Researcher: The target is a DUF4279 domain-containing protein from the Bacteroidota/Chlorobiota group: MEHNIRLMIRITGENLNHEDITSLLNICPTKVWHKGDLVTNRTGHRNKEDGWELRVDKVGDSFDELLNIIIKQLEPVADKVKEIAQQFFIELQCVVFLYDDCENSIPSVHMENWQLKFLSEIGAEIDIDIIWSA

The starting minibinder is: MRRRRSPDSKKVLRLSVSDLRFELPPDLQALHVEIWRVSDGIILVEVSLETPTGEVEIESRVLRRRR

Backbone model:
């Protein structure tokens, strides 16, 4: 396996209607879930909230490229994302997958001022997970 | 800031970087998250803010992979 990055925007909370989010933003999510759904590939954990997720992981694996794709989709509807953030949690989640015996370099995460300002203005929190597998 | 979940007994190594709710310096140029292999099974994760006068480290963690 090669080191890689998965980047996604997640909107979570109680009584979240994913169809309303999709319609308001005019963006099709890559994943939705409901409170009580089993967490896939997890030890019997159930989601504690409803959720709407847009995932990007296909453009050369560069963090900067993935983030720019997400921001480009959200910019036209930034005001609507801000409104959603008053009721629901908005999170930019980055997962860095590290593997032993991998030949490629460890990906870096770099966010410029304008990217940070955009995320802050739409009310998004940033979460970076590192998953290290053998 | 998200509510921190209690870890369960079958966790993978995870690092959650603090959100951007702190005040950003007005001259901020970039935020960096650098991941370095220190030795076999050990990584260093550094979070820093880049300004015109240099980088200011705001978080540093050493993580060991357990098996």
């Amino acid at each position: 396996m090669e080191h890689n990055i998965r980047l996604m925007i997640r909107i979570t909370g109680e009584n979240l209607n994913h169809e309303d989010i999709t319609s308001l933003l005019n963006i099709c999510p890559t994943k939705v879930w409901h409170k009580g759904d089993l967490v896939t590939n997890r030890t019997g954990h159930r989601n504690k909230e409803d959720g709407w997720e847009l995932r990007v992981d296909k453009v050369g694996d560069s963090f900067d490229e993935l983030l720019n794709i997400i921001i480009k989709q959200l910019e036209p509807v930034a005001d609507k994302v801000k409104e959603i953030a008053q009721q629901f949690f908005i999170e930019l989640q980055c997962v860095v997958f590290l593997y032993d015996d991998c030949e490629n370099s460890i990906p870096s995460v770099h966010m410029e001022n304008w990217q940070l300002k955009f995320l802050s203005e739409i009310g998004a929190e940033i979460d970076i997970d590192i998953i290290w597998s053998a | 800031m998200r509510r921190r979940r209690s870890p369960d007994s079958k966790k993978v190594l995870r690092l959650s970087v603090s959100d951007l709710r702190f005040e950003l310096p007005p001259d901020l140029q970039a935020l960096h998250v650098e991941i370095w292999r220190v030795s076999d099974g050990i990584i260093l994760v550094e979070v820093s803010l880049e300004t015109p006068t240099g980088e200011v480290e705001i978080e540093s963690r050493v993580l060991r992979r357990r098996r």

Modeller: All structures and binding effects here are computed predictions, not experimental measurements.

Researcher: If the binder carried p.Arg14Pro+p.Leu28Ile+p.Leu31Thr, would binding get stronger?

Modeller: No, it is predicted to weaken sharply. Binder Leu28 and Leu31 originally make backbone hydrogen bonds to target Asn113 and Met111; now no reliable pose emerges. Proline may disrupt the binder's first strand, but no swap is isolated.

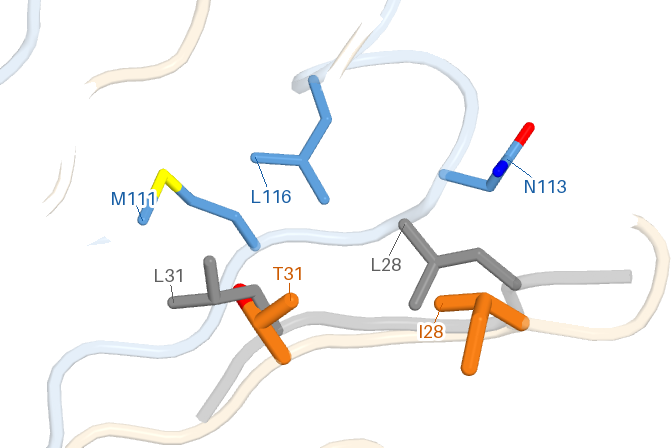
Swaps p.Leu31Thr+p.Leu28Ile, old side chains gray and new orange, with target Met111, Asn113 and Leu116 in blue. In every panel, a dashed line is a polar contact in that particular model; the text counts only contacts that most of the models share.

Researcher: Characterise the effect of p.Leu13Lys+p.Gln29Lys+p.Leu31Arg.

Modeller: Very unfavourable, by prediction. Binder Gln29 and Leu31 start out paired with the backbone of target Asn113 and Met111, whereas this design cannot be placed confidently. Three added positive charges may suit the largely hydrophobic site poorly.

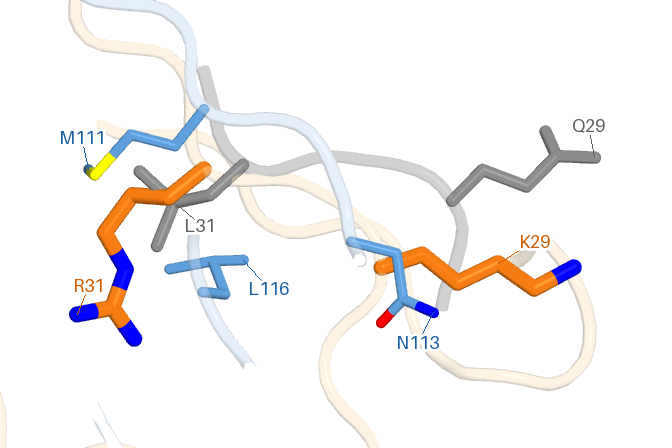
Swaps p.Leu31Arg+p.Gln29Lys with target Met111, Asn113 and Leu116.

Researcher: Would p.Glu34Tyr bind more weakly or more strongly?

Modeller: Probably neither; predicted binding is roughly equal, so the starting design stays. Glu34, on the binder's third strand, only grazes target Ser108, and tyrosine finds no lasting partner.

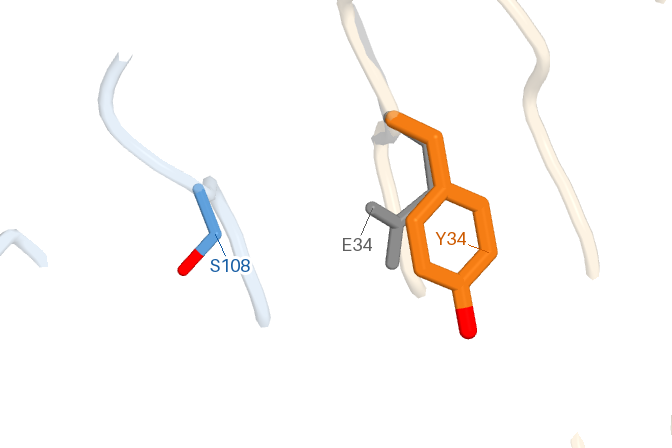
Swap p.Glu34Tyr with target Ser108.

Researcher: Would p.Val17Leu strengthen binding?

Modeller: Yes, modelled binding strengthens, making this the best design so far. On the binder's first strand, valine scarcely reaches target Ile126; leucine packs against it and gains a backbone hydrogen bond. The longer side chain may seat the strand better.

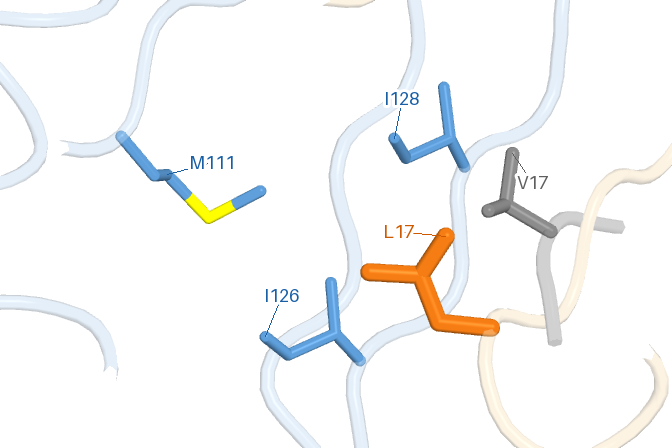
Swap p.Val17Leu with target Met111, Ile126 and Ile128.

Researcher: What does adding p.Lys10Arg+p.Leu28Lys do?

Modeller: Predicted binding suffers badly. Binder loop position 10 trades its backbone bond with target Trp132 for packing against Ile131, and loop position 28 loses its bond to target Asn113. Those losses apparently outweigh new packing by binder Leu31.

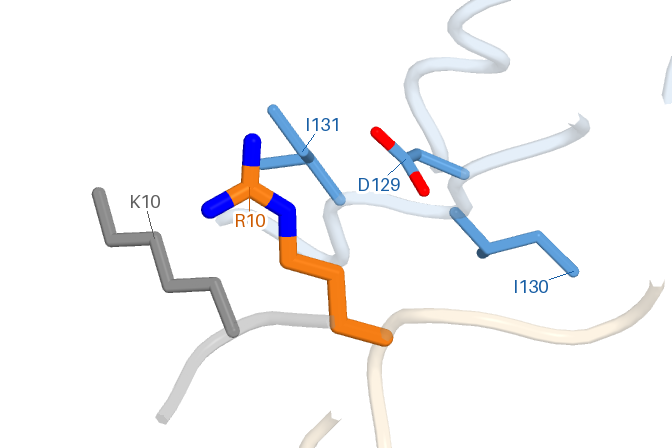
Swap p.Lys10Arg with target Asp129, Ile130 and Ile131, the old binder overlaid on the new pose.

Researcher: Is p.Leu15Ala weaker or stronger than the best design so far?

Modeller: Weaker, the prediction says. First-strand Leu15 packs against target Ile128 and pairs with its backbone; alanine merely brushes target Ile126, and the pose shifts. A methyl group seems too small to anchor the strand.

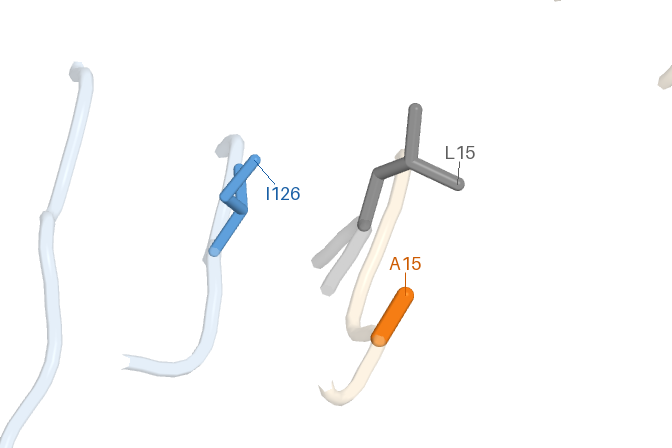
Swap p.Leu15Ala with target Ile126, the old binder overlaid on the new pose.

Researcher: With p.Leu13His+p.Val33Ala+p.Ile35Phe, would binding get stronger?

Modeller: No, it is expected to weaken greatly. Binder position 13 moves its backbone bond from target Ile130 to Trp132, suggesting slipped strand pairing. Binder Ala33 loses packing against target Val109 and Ile128, although binder Phe35 picks up the latter. The swaps' effects cannot be separated.

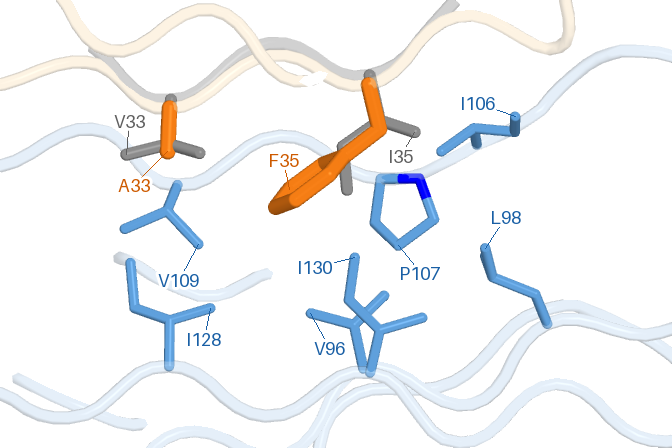
Swaps p.Ile35Phe+p.Val33Ala with target Val96, Ile106, Val109, Ile128 and Ile130.

Researcher: Characterise p.Ser16Ala+p.Arg65Glu.

Modeller: Unfavourable: computed binding suffers. Binder position 16 makes little contact either way. Loop position 65 still lies against target Trp132 but loses its salt bridge to target Asp100, which glutamate would plausibly repel.

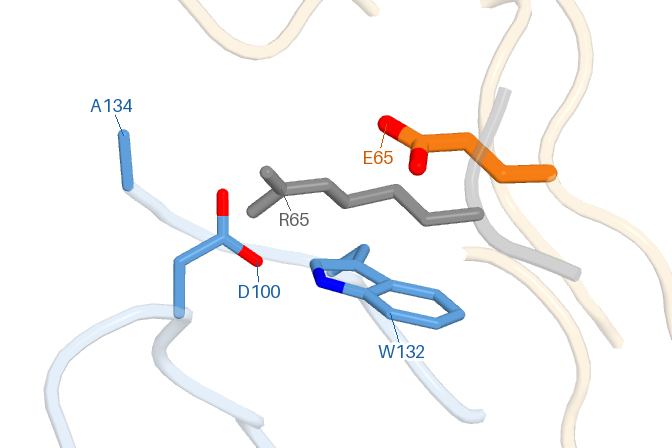
Swap p.Arg65Glu with target Asp100, Trp132 and Ala134.

Researcher: Would p.Ser18Leu+p.Gln29Glu bind more weakly or more strongly?

Modeller: More strongly, by prediction, so both join p.Val17Leu. Binder position 18 exchanges a hydrogen bond to target Glu125 for a light touch on Ile128, while position 29 keeps its backbone bond to target Asn113. The pose shifts, bringing binder Leu13 against target Leu116, Leu119 and Ile126. That hydrophobic packing may outweigh the lost salt bridges to target Asp127 and Asp129.

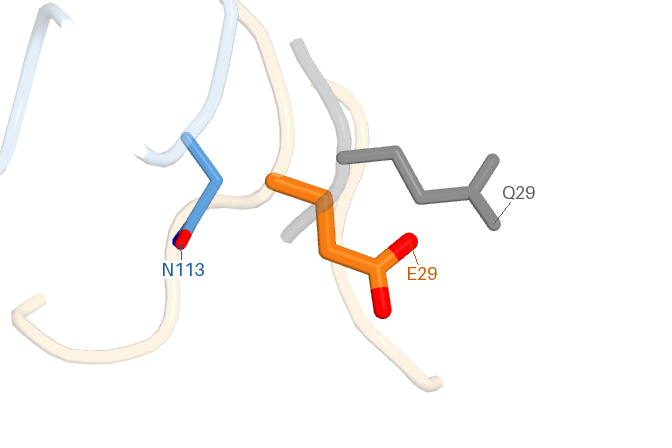
Swap p.Gln29Glu with target Asn113.

Researcher: Would adding p.Glu34Leu strengthen binding?

Modeller: No, predicted binding weakens instead. Both side chains only skim target Ser108, and tyrosine here is neutral in the earlier design, so the contacts do not explain the loss.

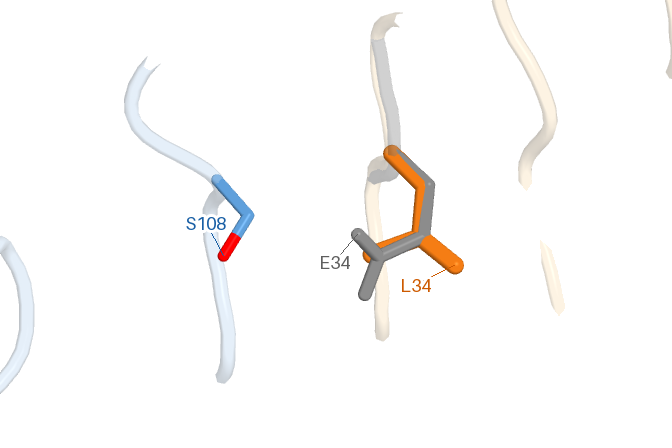
Swap p.Glu34Leu with target Ser108.

Researcher: What is the effect of p.Leu13Tyr+p.Val33Gln+p.Ile42Lys?

Modeller: Strongly unfavourable in the model, with no dependable pose. Beforehand, binder Leu13 nestles against target Leu116, Leu119 and Ile126, and binder Val33 against target Val109; binder Ile42 hardly meets the target. Larger, more polar replacements may fit those hydrophobic patches badly.

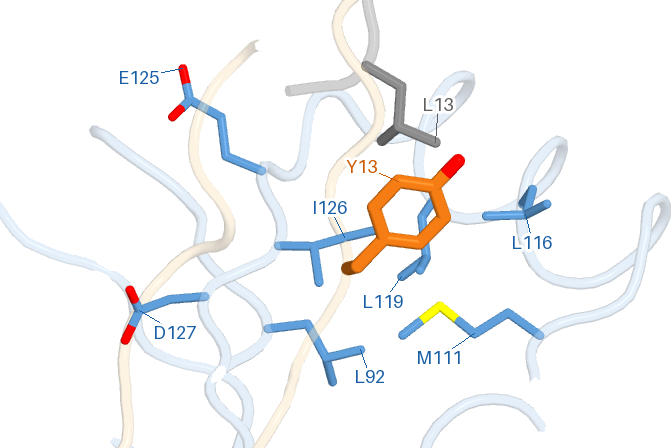
Swap p.Leu13Tyr with target Leu116, Leu119 and Ile126, overlaid on the earlier design's pose.

Researcher: Is p.Leu15Pro+p.Ile43Thr weaker or stronger?

Modeller: Much weaker, as modelled. Binder position 15 leaves target Ile126 and Ile128, position 43 loosens from target Trp132, and the shifted pose costs binder Leu13 its packing. Proline, lacking a backbone amide hydrogen, may distort the first strand, though threonine could contribute.

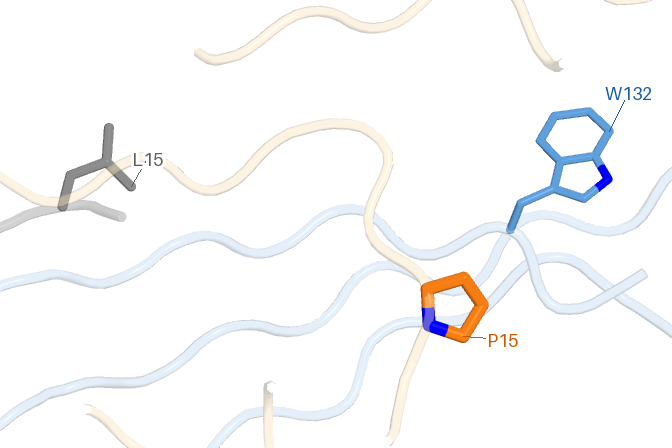
Swap p.Leu15Pro with target Trp132, the old binder overlaid on the new pose.

Researcher: If the binder carried p.Arg3Lys+p.Leu17Tyr, would binding improve?

Modeller: No, it is predicted to weaken. Binder position 3 loses only a faint contact with target Phe89. Position 17 moves from target Ile128 to Asp129 and Ile130, and binder Leu13 leaves target Leu116 and Leu119. The bulky ring may push the strand out of register.

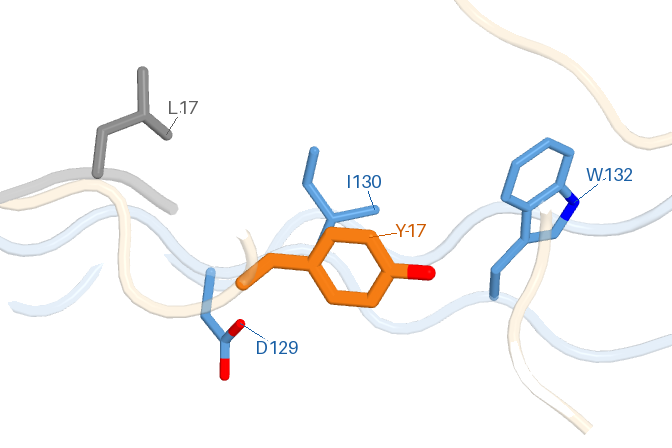
Swap p.Leu17Tyr with target Asp129, Ile130 and Trp132, the old binder overlaid on the new pose.

Researcher: Characterise p.Arg14Lys+p.Leu17Tyr.

Modeller: Very unfavourable: expected binding falls steeply. Binder Tyr17 again sits on target Ile130, and binder Leu13 again leaves the target helix. Position 14 also loses its salt bridge to target Glu125 despite staying positive, which may explain the larger drop.

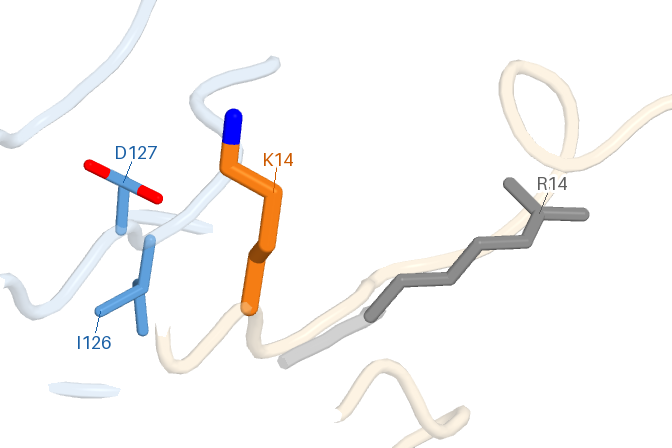
Swap p.Arg14Lys with target Ile126 and Asp127, the old binder overlaid on the new pose.

Researcher: Would p.Arg65Phe bind more weakly or more strongly?

Modeller: More weakly, the model suggests. Phenylalanine keeps the packing against target Trp132 but cannot form the salt bridge to target Asp100, and the pose shifts. As with glutamate, the missing positive charge seems to matter.

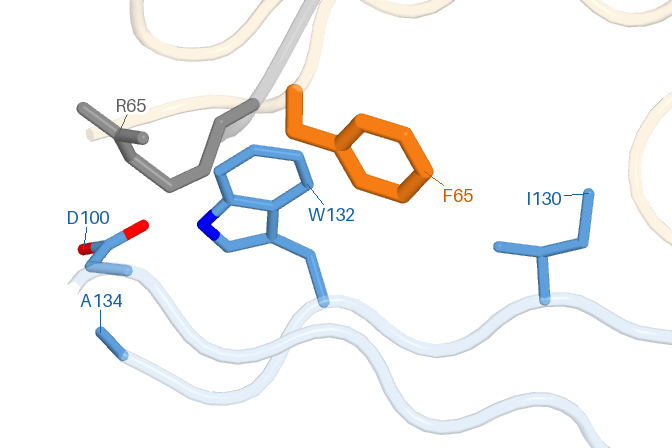
Swap p.Arg65Phe with target Asp100, Ile130 and Trp132.

Researcher: Would p.Leu28Ile+p.Ile43Arg+p.Arg65Lys strengthen binding?

Modeller: Yes, predicted binding strengthens, and all three are kept. Binder Ile28 preserves the contacts with target Asn113 and Leu116, and binder Arg43 the packing against target Trp132. Binder Lys65 retains the bridge to target Asp100 and adds Ala134, while binder Ile35 gains target Leu98. The extra packing may help, but no single swap can be credited.

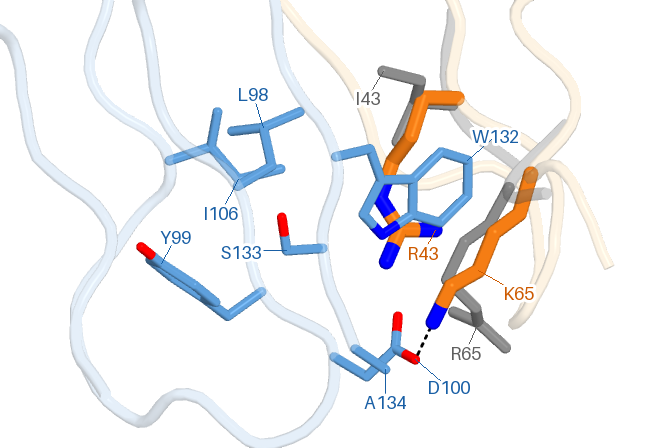
Swaps p.Arg65Lys+p.Ile43Arg with target Leu98, Asp100, Trp132 and Ala134.

Researcher: Which design is best overall?

Modeller: The one carrying p.Val17Leu+p.Ser18Leu+p.Leu28Ile+p.Gln29Glu+p.Ile43Arg+p.Arg65Lys. Its interface is confidently modelled, and it is predicted to bind far better than the start.

Its sequence is: MRRRRSPDSKKVLRLSLLDLRFELPPDIEALHVEIWRVSDGIRLVEVSLETPTGEVEIESRVLRKRR

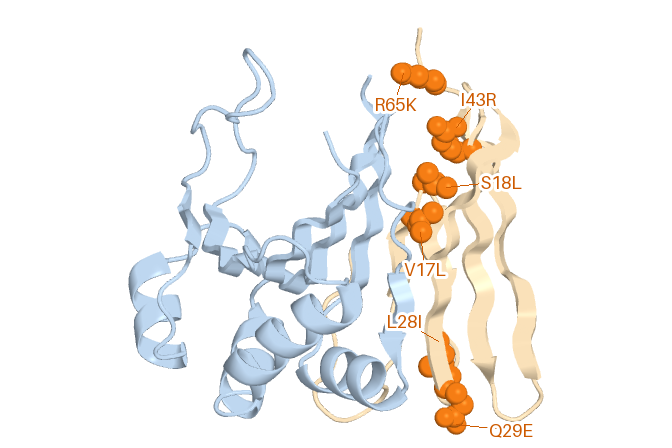
The whole final complex, target pale blue and binder pale orange, with side chains that differ from the start as orange spheres.

Researcher: What does this target want from a binder?

Modeller: The predictions favour backbone pairing along two target strands, with aliphatic packing alongside. Binder Arg14 and Ser16 pair with the target's Ile126 to Ile128 stretch, while binder Glu29, Leu31 and Val33 pair with target Asn113, Met111 and Val109. Leucines suit binder positions 13, 15 and 17, covering target Leu116, Leu119, Ile126 and Ile128. Binder Ile28, Leu31, Val33, Ile35 and Val45 extend that hydrophobic face.

They also favour positive side chains facing the target's acids: binder Arg14 for Glu125, and lysine or arginine at binder position 65 for Asp100. At binder position 43, isoleucine or arginine can pack against target Trp132.

They disfavour alanine at binder position 15, leucine at 34 and losing the positive charge at 65. First-strand prolines, tyrosine at 17, lysine at 28 and more polar residues at 13, 31 or 33 also look worth avoiding, though that evidence comes only from combined swaps.